# Redesigning a minibinder against a Cohaesibacter nuclease homologue

The target was a nuclease homologue from Cohaesibacter.

Target sequence: MLRTSIVLLSFSVATSSVAMPVCGSGKRVTCVVDGDTFWLGGVKYRLKDVDTPEVRGKCRNERRLAKKATEALRGFLGRGEMQLTTYGRGYYGRVLVKVSIGGVDAGEWLIENGLARRWPDGEKWWCQ

Starting binder sequence: LTEQELRRLARIFRLLANGRLNSVTMTITLEMAAQLAAYREQRAQNGVTEAEEAAEEEAEEQQQ

Predicted structure:
Amino acid sequence: MLRTSIVLLSFSVATSSVAMPVCGSGKRVTCVVDGDTFWLGGVKYRLKDVDTPEVRGKCRNERRLAKKATEALRGFLGRGEMQLTTYGRGYYGRVLVKVSIGGVDAGEWLIENGLARRWPDGEKWWCQ
Amino acid sequence: LTEQELRRLARIFRLLANGRLNSVTMTITLEMAAQLAAYREQRAQNGVTEAEEAAEEEAEEQQQ
Repeated sequence: MLRTSIVLLSFSVATSSVAMPVCGSGKRVTCVVDGDTFWLGGVKYRLKDVDTPEVRGKCRNERRLAKKATEALRGFLGRGEMQLTTYGRGYYGRVLVKVSIGGVDAGEWLIENGLARRWPDGEKWWCQ
Repeated sequence: LTEQELRRLARIFRLLANGRLNSVTMTITLEMAAQLAAYREQRAQNGVTEAEEAAEEEAEEQQQ
């Protein structure tokens, strides 16, 4: 197992107006798939230790919450400098990641806002 | 970002995608991701294949 810490110096002028789009049908480079899955720089990531409602979920409430979670993640990831920590590839080959901006973890933020559950121990409540 | 920084970032992302790099911590913005995408597209337009990029990465690792 390789243990590598890499810090990249960013010279961003304070005009970060680029919004992350929701993924369409074209080539996916940088876009949000749903509340716990996104593409960045051509790599597909999955938020570690959380689970969000499925866009193609079984019930209407799950699908409604999935739209909210998707928009919430999209907005969160566009707020500033992302601190990404990867944990290898998980099921389906997505890179497992924790993302924080301004000291706020995306996964925990989604849970606090009622848009995600803790994985795997949290109860899946959206079709109850 | 400089070309050297873009090449380094491209290598990191390629290794993550291939499963050859499991643990990394990095700071990235959407602007940096956009610069990476533009850099990779320009290299593809110049005829650089995935195999050639992998070979370049291997050669650079041997020099370090």

All structures were computed, so every effect on binding is a prediction rather than a measurement.

## The first helix, loop and strand

In step 1, G19E scored level with the starting design, which remained the current lead. Binder Gly19, in the loop after the first helix, had only grazed target Arg89, whereas glutamate lay against it and formed a salt bridge. Binder Leu16 gained a backbone hydrogen bond to the same arginine, but lost contacts with target Thr86 and Val95 may have offset these gains.

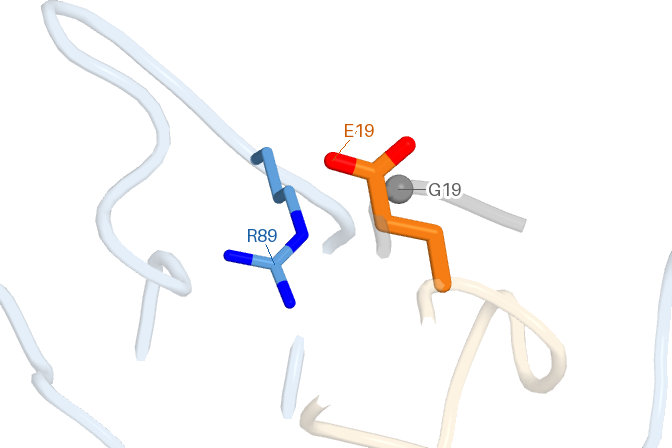
G19E beside target Arg89, with the old side chain in gray, the new one in orange and the target residue in blue. Throughout, dashed lines are the polar contacts of just the one model drawn; some don't hold up in repeat predictions, and the text doesn't count them.

Step 2, T25Y+L36S, gave a far poorer predicted binder. On the binder's strand, Thr25 had rested on target Gln83 and hydrogen-bonded to target Thr85, while Leu36 of its second helix had brushed target Gly41. The variant could not be placed reliably on the target, and neither mutation could be blamed alone.

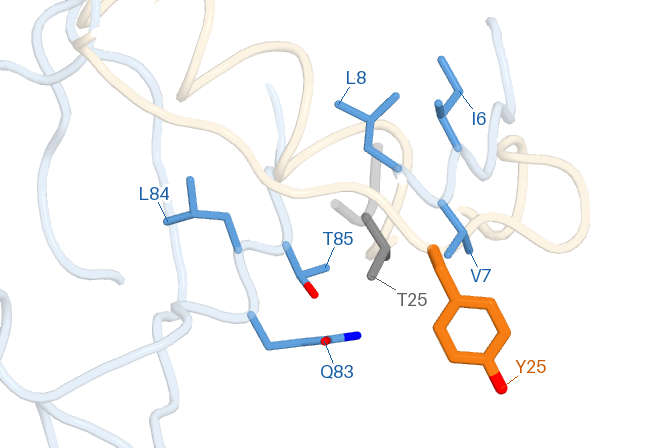
T25Y overlaid on the earlier design's pose, near target Gln83, Leu84 and Thr85.

The calculation strongly disfavored step 3, F13Y+L16W+T25H. In the binder's first helix, Phe13 had covered target Leu40, Gly41 and Val43, and Leu16 had met target Thr86 and Val95. No dependable binding mode emerged. Larger helix side chains may have crowded the interface, although the loss of binder Thr25, shared with step 2, was also a plausible cause.

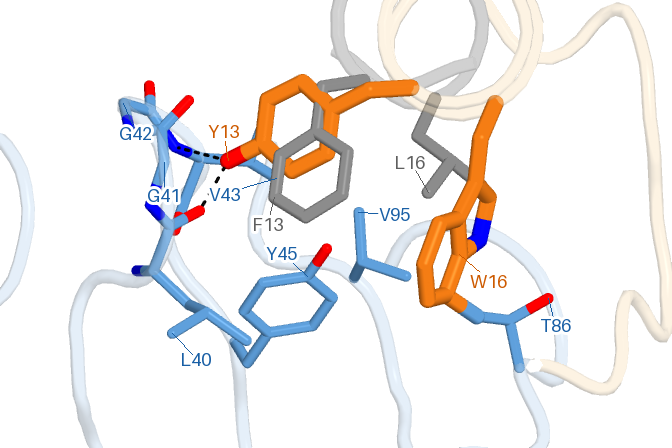
F13Y and L16W among target Leu40, Val43, Tyr45, Thr86 and Val95.

Step 4, I12L+L16G+G19A, scored on a par with the current lead and was not kept. Binder position 12 made no lasting contact before or after, Gly16 gave up most of the leucine's packing, and Ala19 lost touch with target Arg89. The binder shifted, bringing its Phe13 onto target Tyr45, which perhaps compensated for contacts lost at target Thr86 and Gly88.

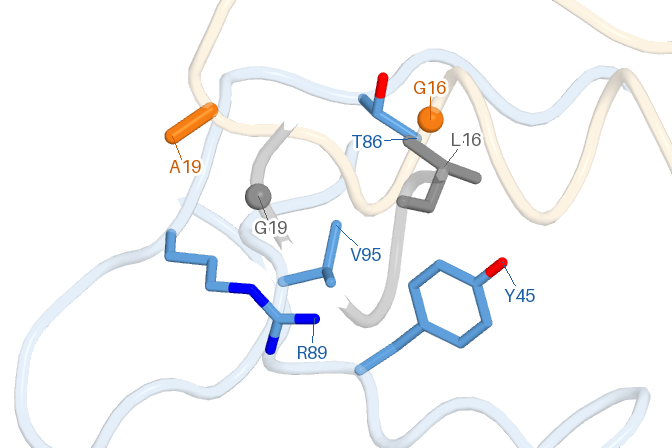
L16G and G19A with target Tyr45, Thr86, Arg89 and Val95.

In step 5, S23I left the prediction essentially unchanged and was set aside. Serine and isoleucine at this binder loop position both merely skimmed target Thr86, so the added hydrophobic surface apparently found nowhere to bury itself. Binder Leu16 also slipped off target Val95.

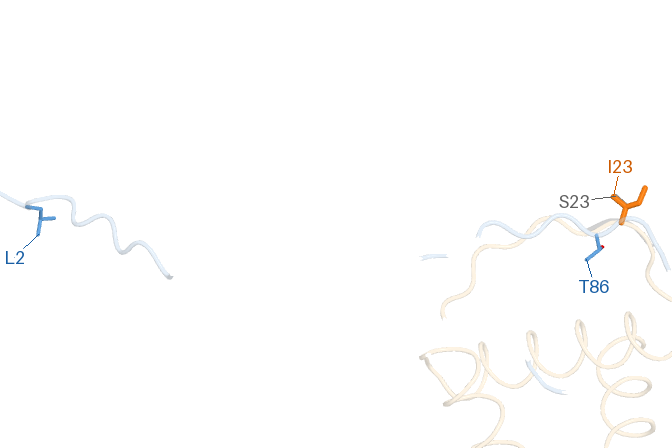
S23I near target Thr86.

## The hydrophobic patch at the strand's end

Step 6, I28Y, scored below the current lead. Binder Ile28 had nestled among target Leu40, Met82 and Leu84. Tyrosine kept the backbone pairing with Met82 but no longer packed against it, and binder Phe13 and Ala33 both lost their packing with target Leu40. The ring was probably too bulky for this shared patch.

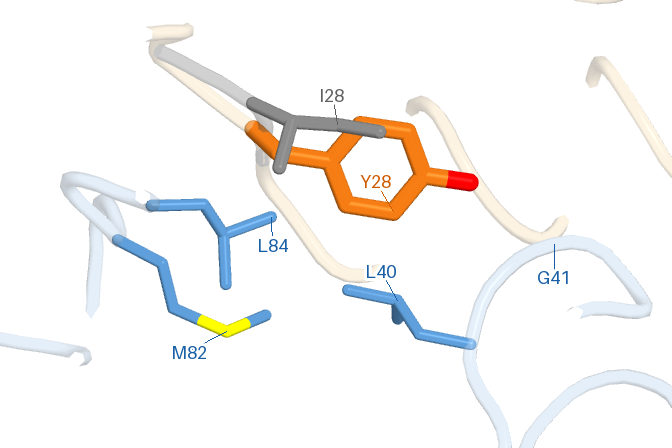
I28Y among target Leu40, Met82 and Leu84.

Step 7, L21Y+M26F+L30V, was neither favored nor disfavored, and the current lead stood. Binder Tyr21 just reached target Gly88, and Phe26 preserved methionine's packing and backbone pairing with target Leu84. In the binder's second helix, Val30 held target Val18 and Met20 but lost Gly78 and Met82. Packing by binder Ile28 also thinned, so this region seemed to tolerate some loosening.

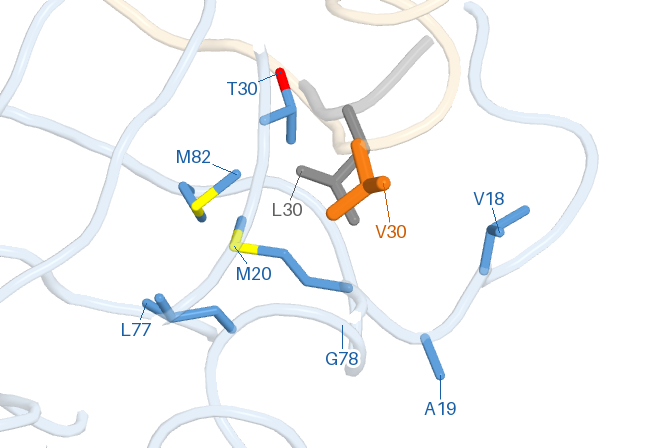
L30V with target Val18, Met20, Gly78 and Met82.

## The loop and the hydrophobic side chains around the strand

In step 8, N22K produced a better predicted binder and became the current lead. Binder Asn22 had made backbone hydrogen bonds with target Thr86 and Gly88. Lysine kept these, added backbone pairing with target Tyr87 and lay against Gly88. No salt bridge appeared, suggesting that the benefit came from a better seated loop.

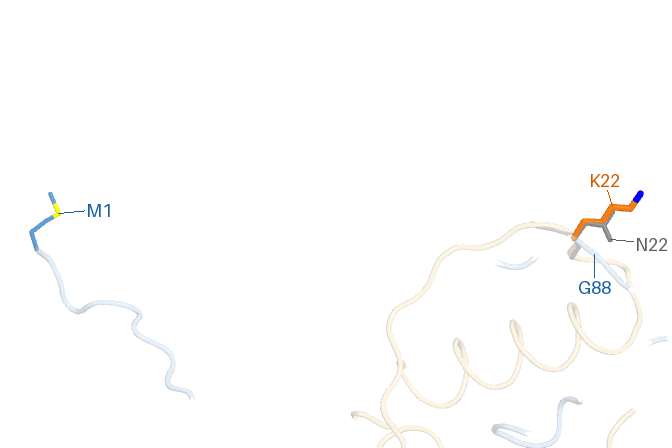
N22K beside target Gly88.

Step 9, K22E+I28S+L30Y, scored far below the new lead. It reversed the charge at binder position 22, made position 28 small and polar, and put a large ring where Leu30 had fitted against target Val18, Met20 and Met82. The variant had no trustworthy placement. Disrupted hydrophobic packing was a reasonable explanation, but the mutations' effects could not be separated.

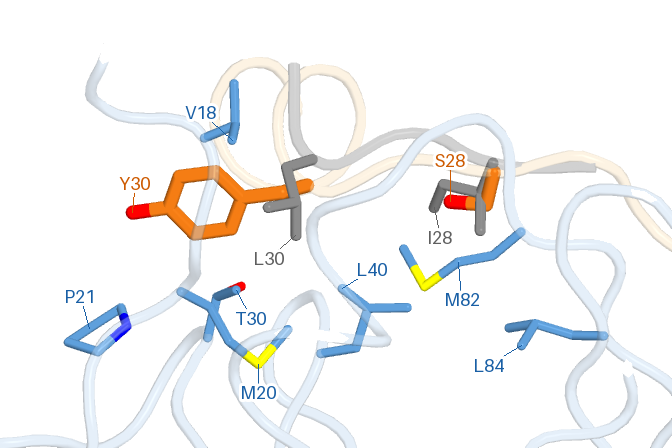
L30Y and I28S overlaid on the earlier design's pose, near target Val18, Met20, Leu40, Met82 and Leu84.

Step 10, F13Y+A17L+N18S, was disfavored. Binder Tyr13 traded packing against target Leu40 for hydrogen bonds to that residue's backbone and to target Tyr45. Binder Leu17 added contact with target Val43, while Ser18, like asparagine, hardly engaged target Arg89. The new hydrogen bonds may not have repaid the cost of removing a hydroxyl from water, though F13Y was never tested alone.

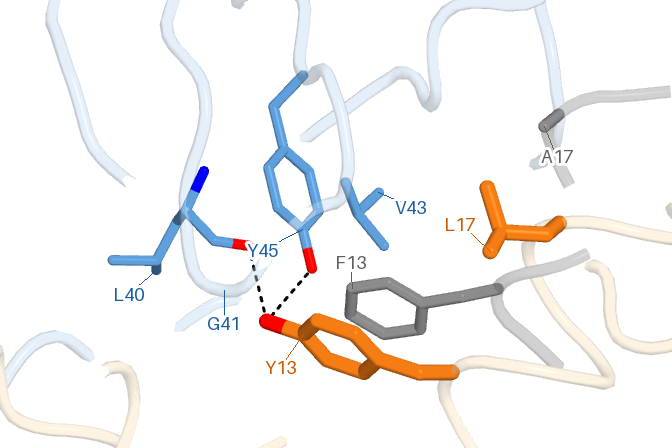
F13Y and A17L with target Leu40, Gly41, Val43 and Tyr45.

In step 11, N18E+L30Y+A33T made a much poorer predicted binder. Binder Glu18 formed no salt bridge with nearby target Arg89. Binder Tyr30 left target Val18 and Met82 for Pro21 and Thr30, while binder Thr33 kept alanine's contact with target Leu40 and added a hydrogen bond to target Thr30. Together with step 9, this suggested that tyrosine fitted position 30 badly, without proving it.

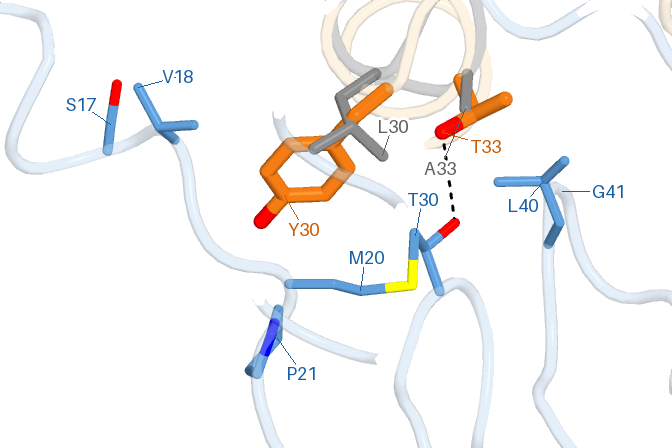
L30Y and A33T among target Val18, Met20, Pro21, Thr30 and Leu40.

Step 12, F13V+V24S, scored below the current lead. Binder Val13 reached target Val43 but no longer Leu40 or Gly41. On the binder's strand, Ser24 replaced valine's packing against target Thr86 with a hydrogen bond, and Thr25 lost its bond to target Thr85. Both mutations removed nonpolar surface, which the new polar contact apparently could not replace.

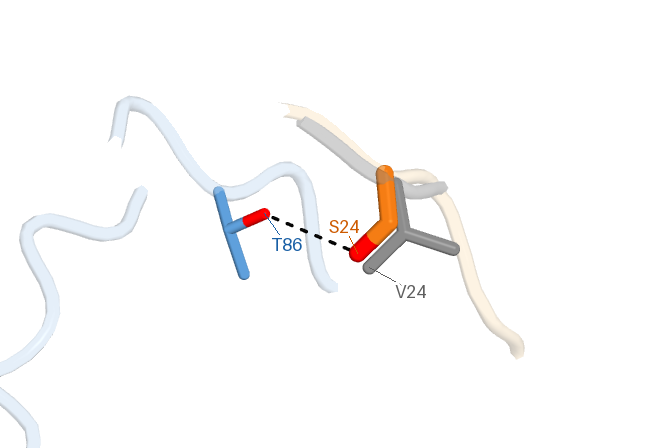
V24S beside target Thr86.

## The interface rim and outer surface

The calculation favored step 13, T27N+A37E, and both mutations were carried forward. Binder Asn27 rested against target Glu81, as threonine had. In the binder's second helix, Ala37 had scarcely reached target Val29, whereas the longer glutamate packed against it and formed a salt bridge with target Lys27. These contacts offered a possible explanation, but neither mutation was tested separately.

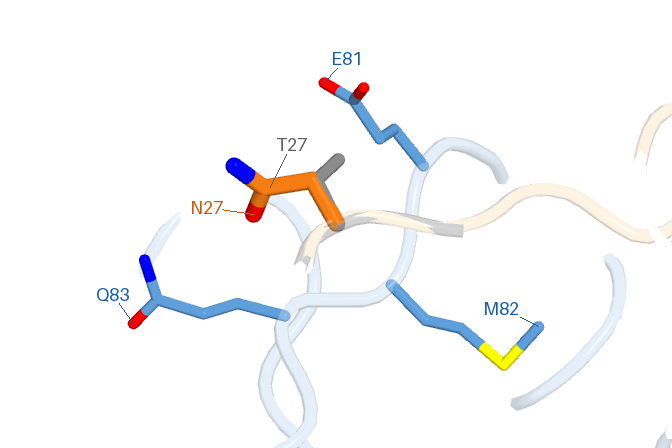
T27N near target Glu81, Met82 and Gln83.

In step 14, N18T scored about the same as the current lead and was not retained. Binder Asn18 had made glancing contact with target Arg89, and Thr18 formed a backbone hydrogen bond to it. As in step 1, an extra polar contact with this arginine brought no net gain.

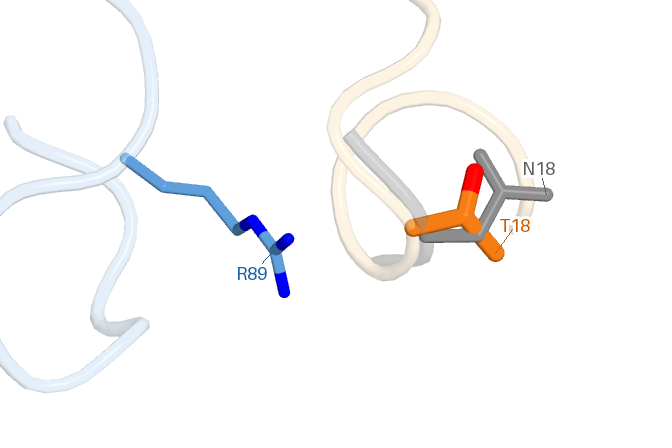
N18T beside target Arg89.

Step 15, E60A, scored above the current lead and replaced it. Position 60, in the binder's third helix, had no persistent target contact as either residue, so the contacts did not explain the result. Alanine's preference for helices, or the reduced negative charge, might have contributed.

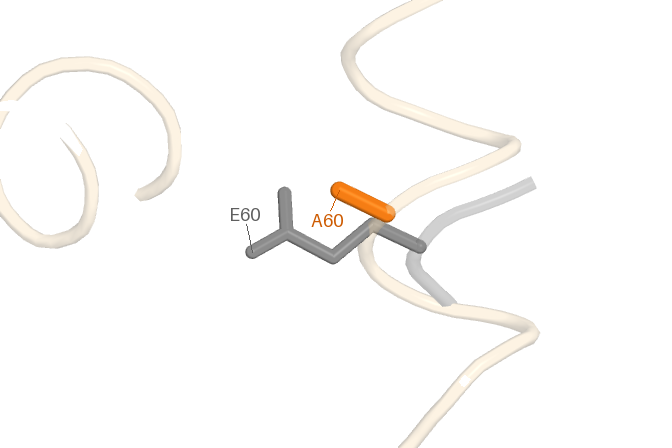
E60A, with no target residue close enough to be drawn.

Step 16, T2S+N18T+E53A, yielded a better predicted binder and was adopted. Binder position 2, near the amino terminus, and position 53, in the third helix, made no sustained target contact before or after, and Thr18 only grazed target Arg89. Contacts again gave no explanation. Since N18T alone had been neutral, the gain plausibly involved the other mutations or the combination.

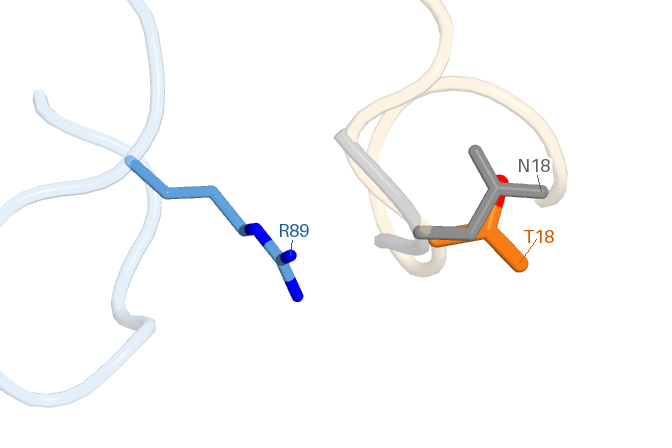
N18T as modeled in step 16, with target Arg89.

## The interface as a whole

The best design came from step 16. It carried T2S+N18T+N22K+T27N+A37E+E53A+E60A, scored far above the starting design and had a confidently predicted interface.

Final binder sequence: LSEQELRRLARIFRLLATGRLKSVTMNITLEMAAQLEAYREQRAQNGVTEAEAAAEEEAAEQQQ

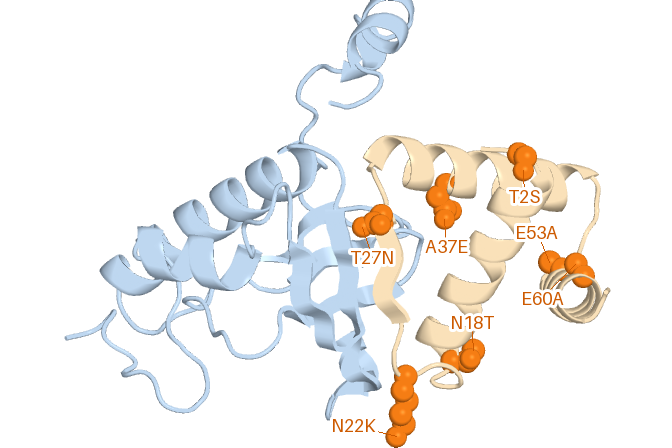
The final complex, with the target in pale blue, the binder in pale orange and side chains that differ from the start as orange spheres.

The predictions favored a binder whose backbone paired with the target's, joining binder Lys22, Val24, Met26 and Ile28 to target Gly88, Thr86, Leu84 and Met82, respectively. Around this pairing they favored designs that kept nonpolar side chains of fitting size: binder Phe13 against target Gly41 and Val43, Val24 against Thr86, Ile28 among Leu40, Met82 and Leu84, and Leu30 against Val18, Met20 and Met82. Phenylalanine at binder position 26 and valine at 30 were tolerated together.

At the edges, the preferred designs had lysine at binder position 22, threonine at 25 bonded to target Thr85, and asparagine at 27 together with glutamate at 37. That glutamate still packed against target Val29 in the final model, although its salt bridge did not persist. Replacing glutamate with alanine in the third helix was also favored, most clearly at position 60.

The calculations argued against tyrosine at binder position 28. They also disfavored combinations that put tyrosine at 13 or 30, shrank Phe13, placed serine at 24 or 28, or replaced Thr25. Added hydrogen bonds and salt bridges brought no predicted gain when hydrophobic packing was lost alongside them.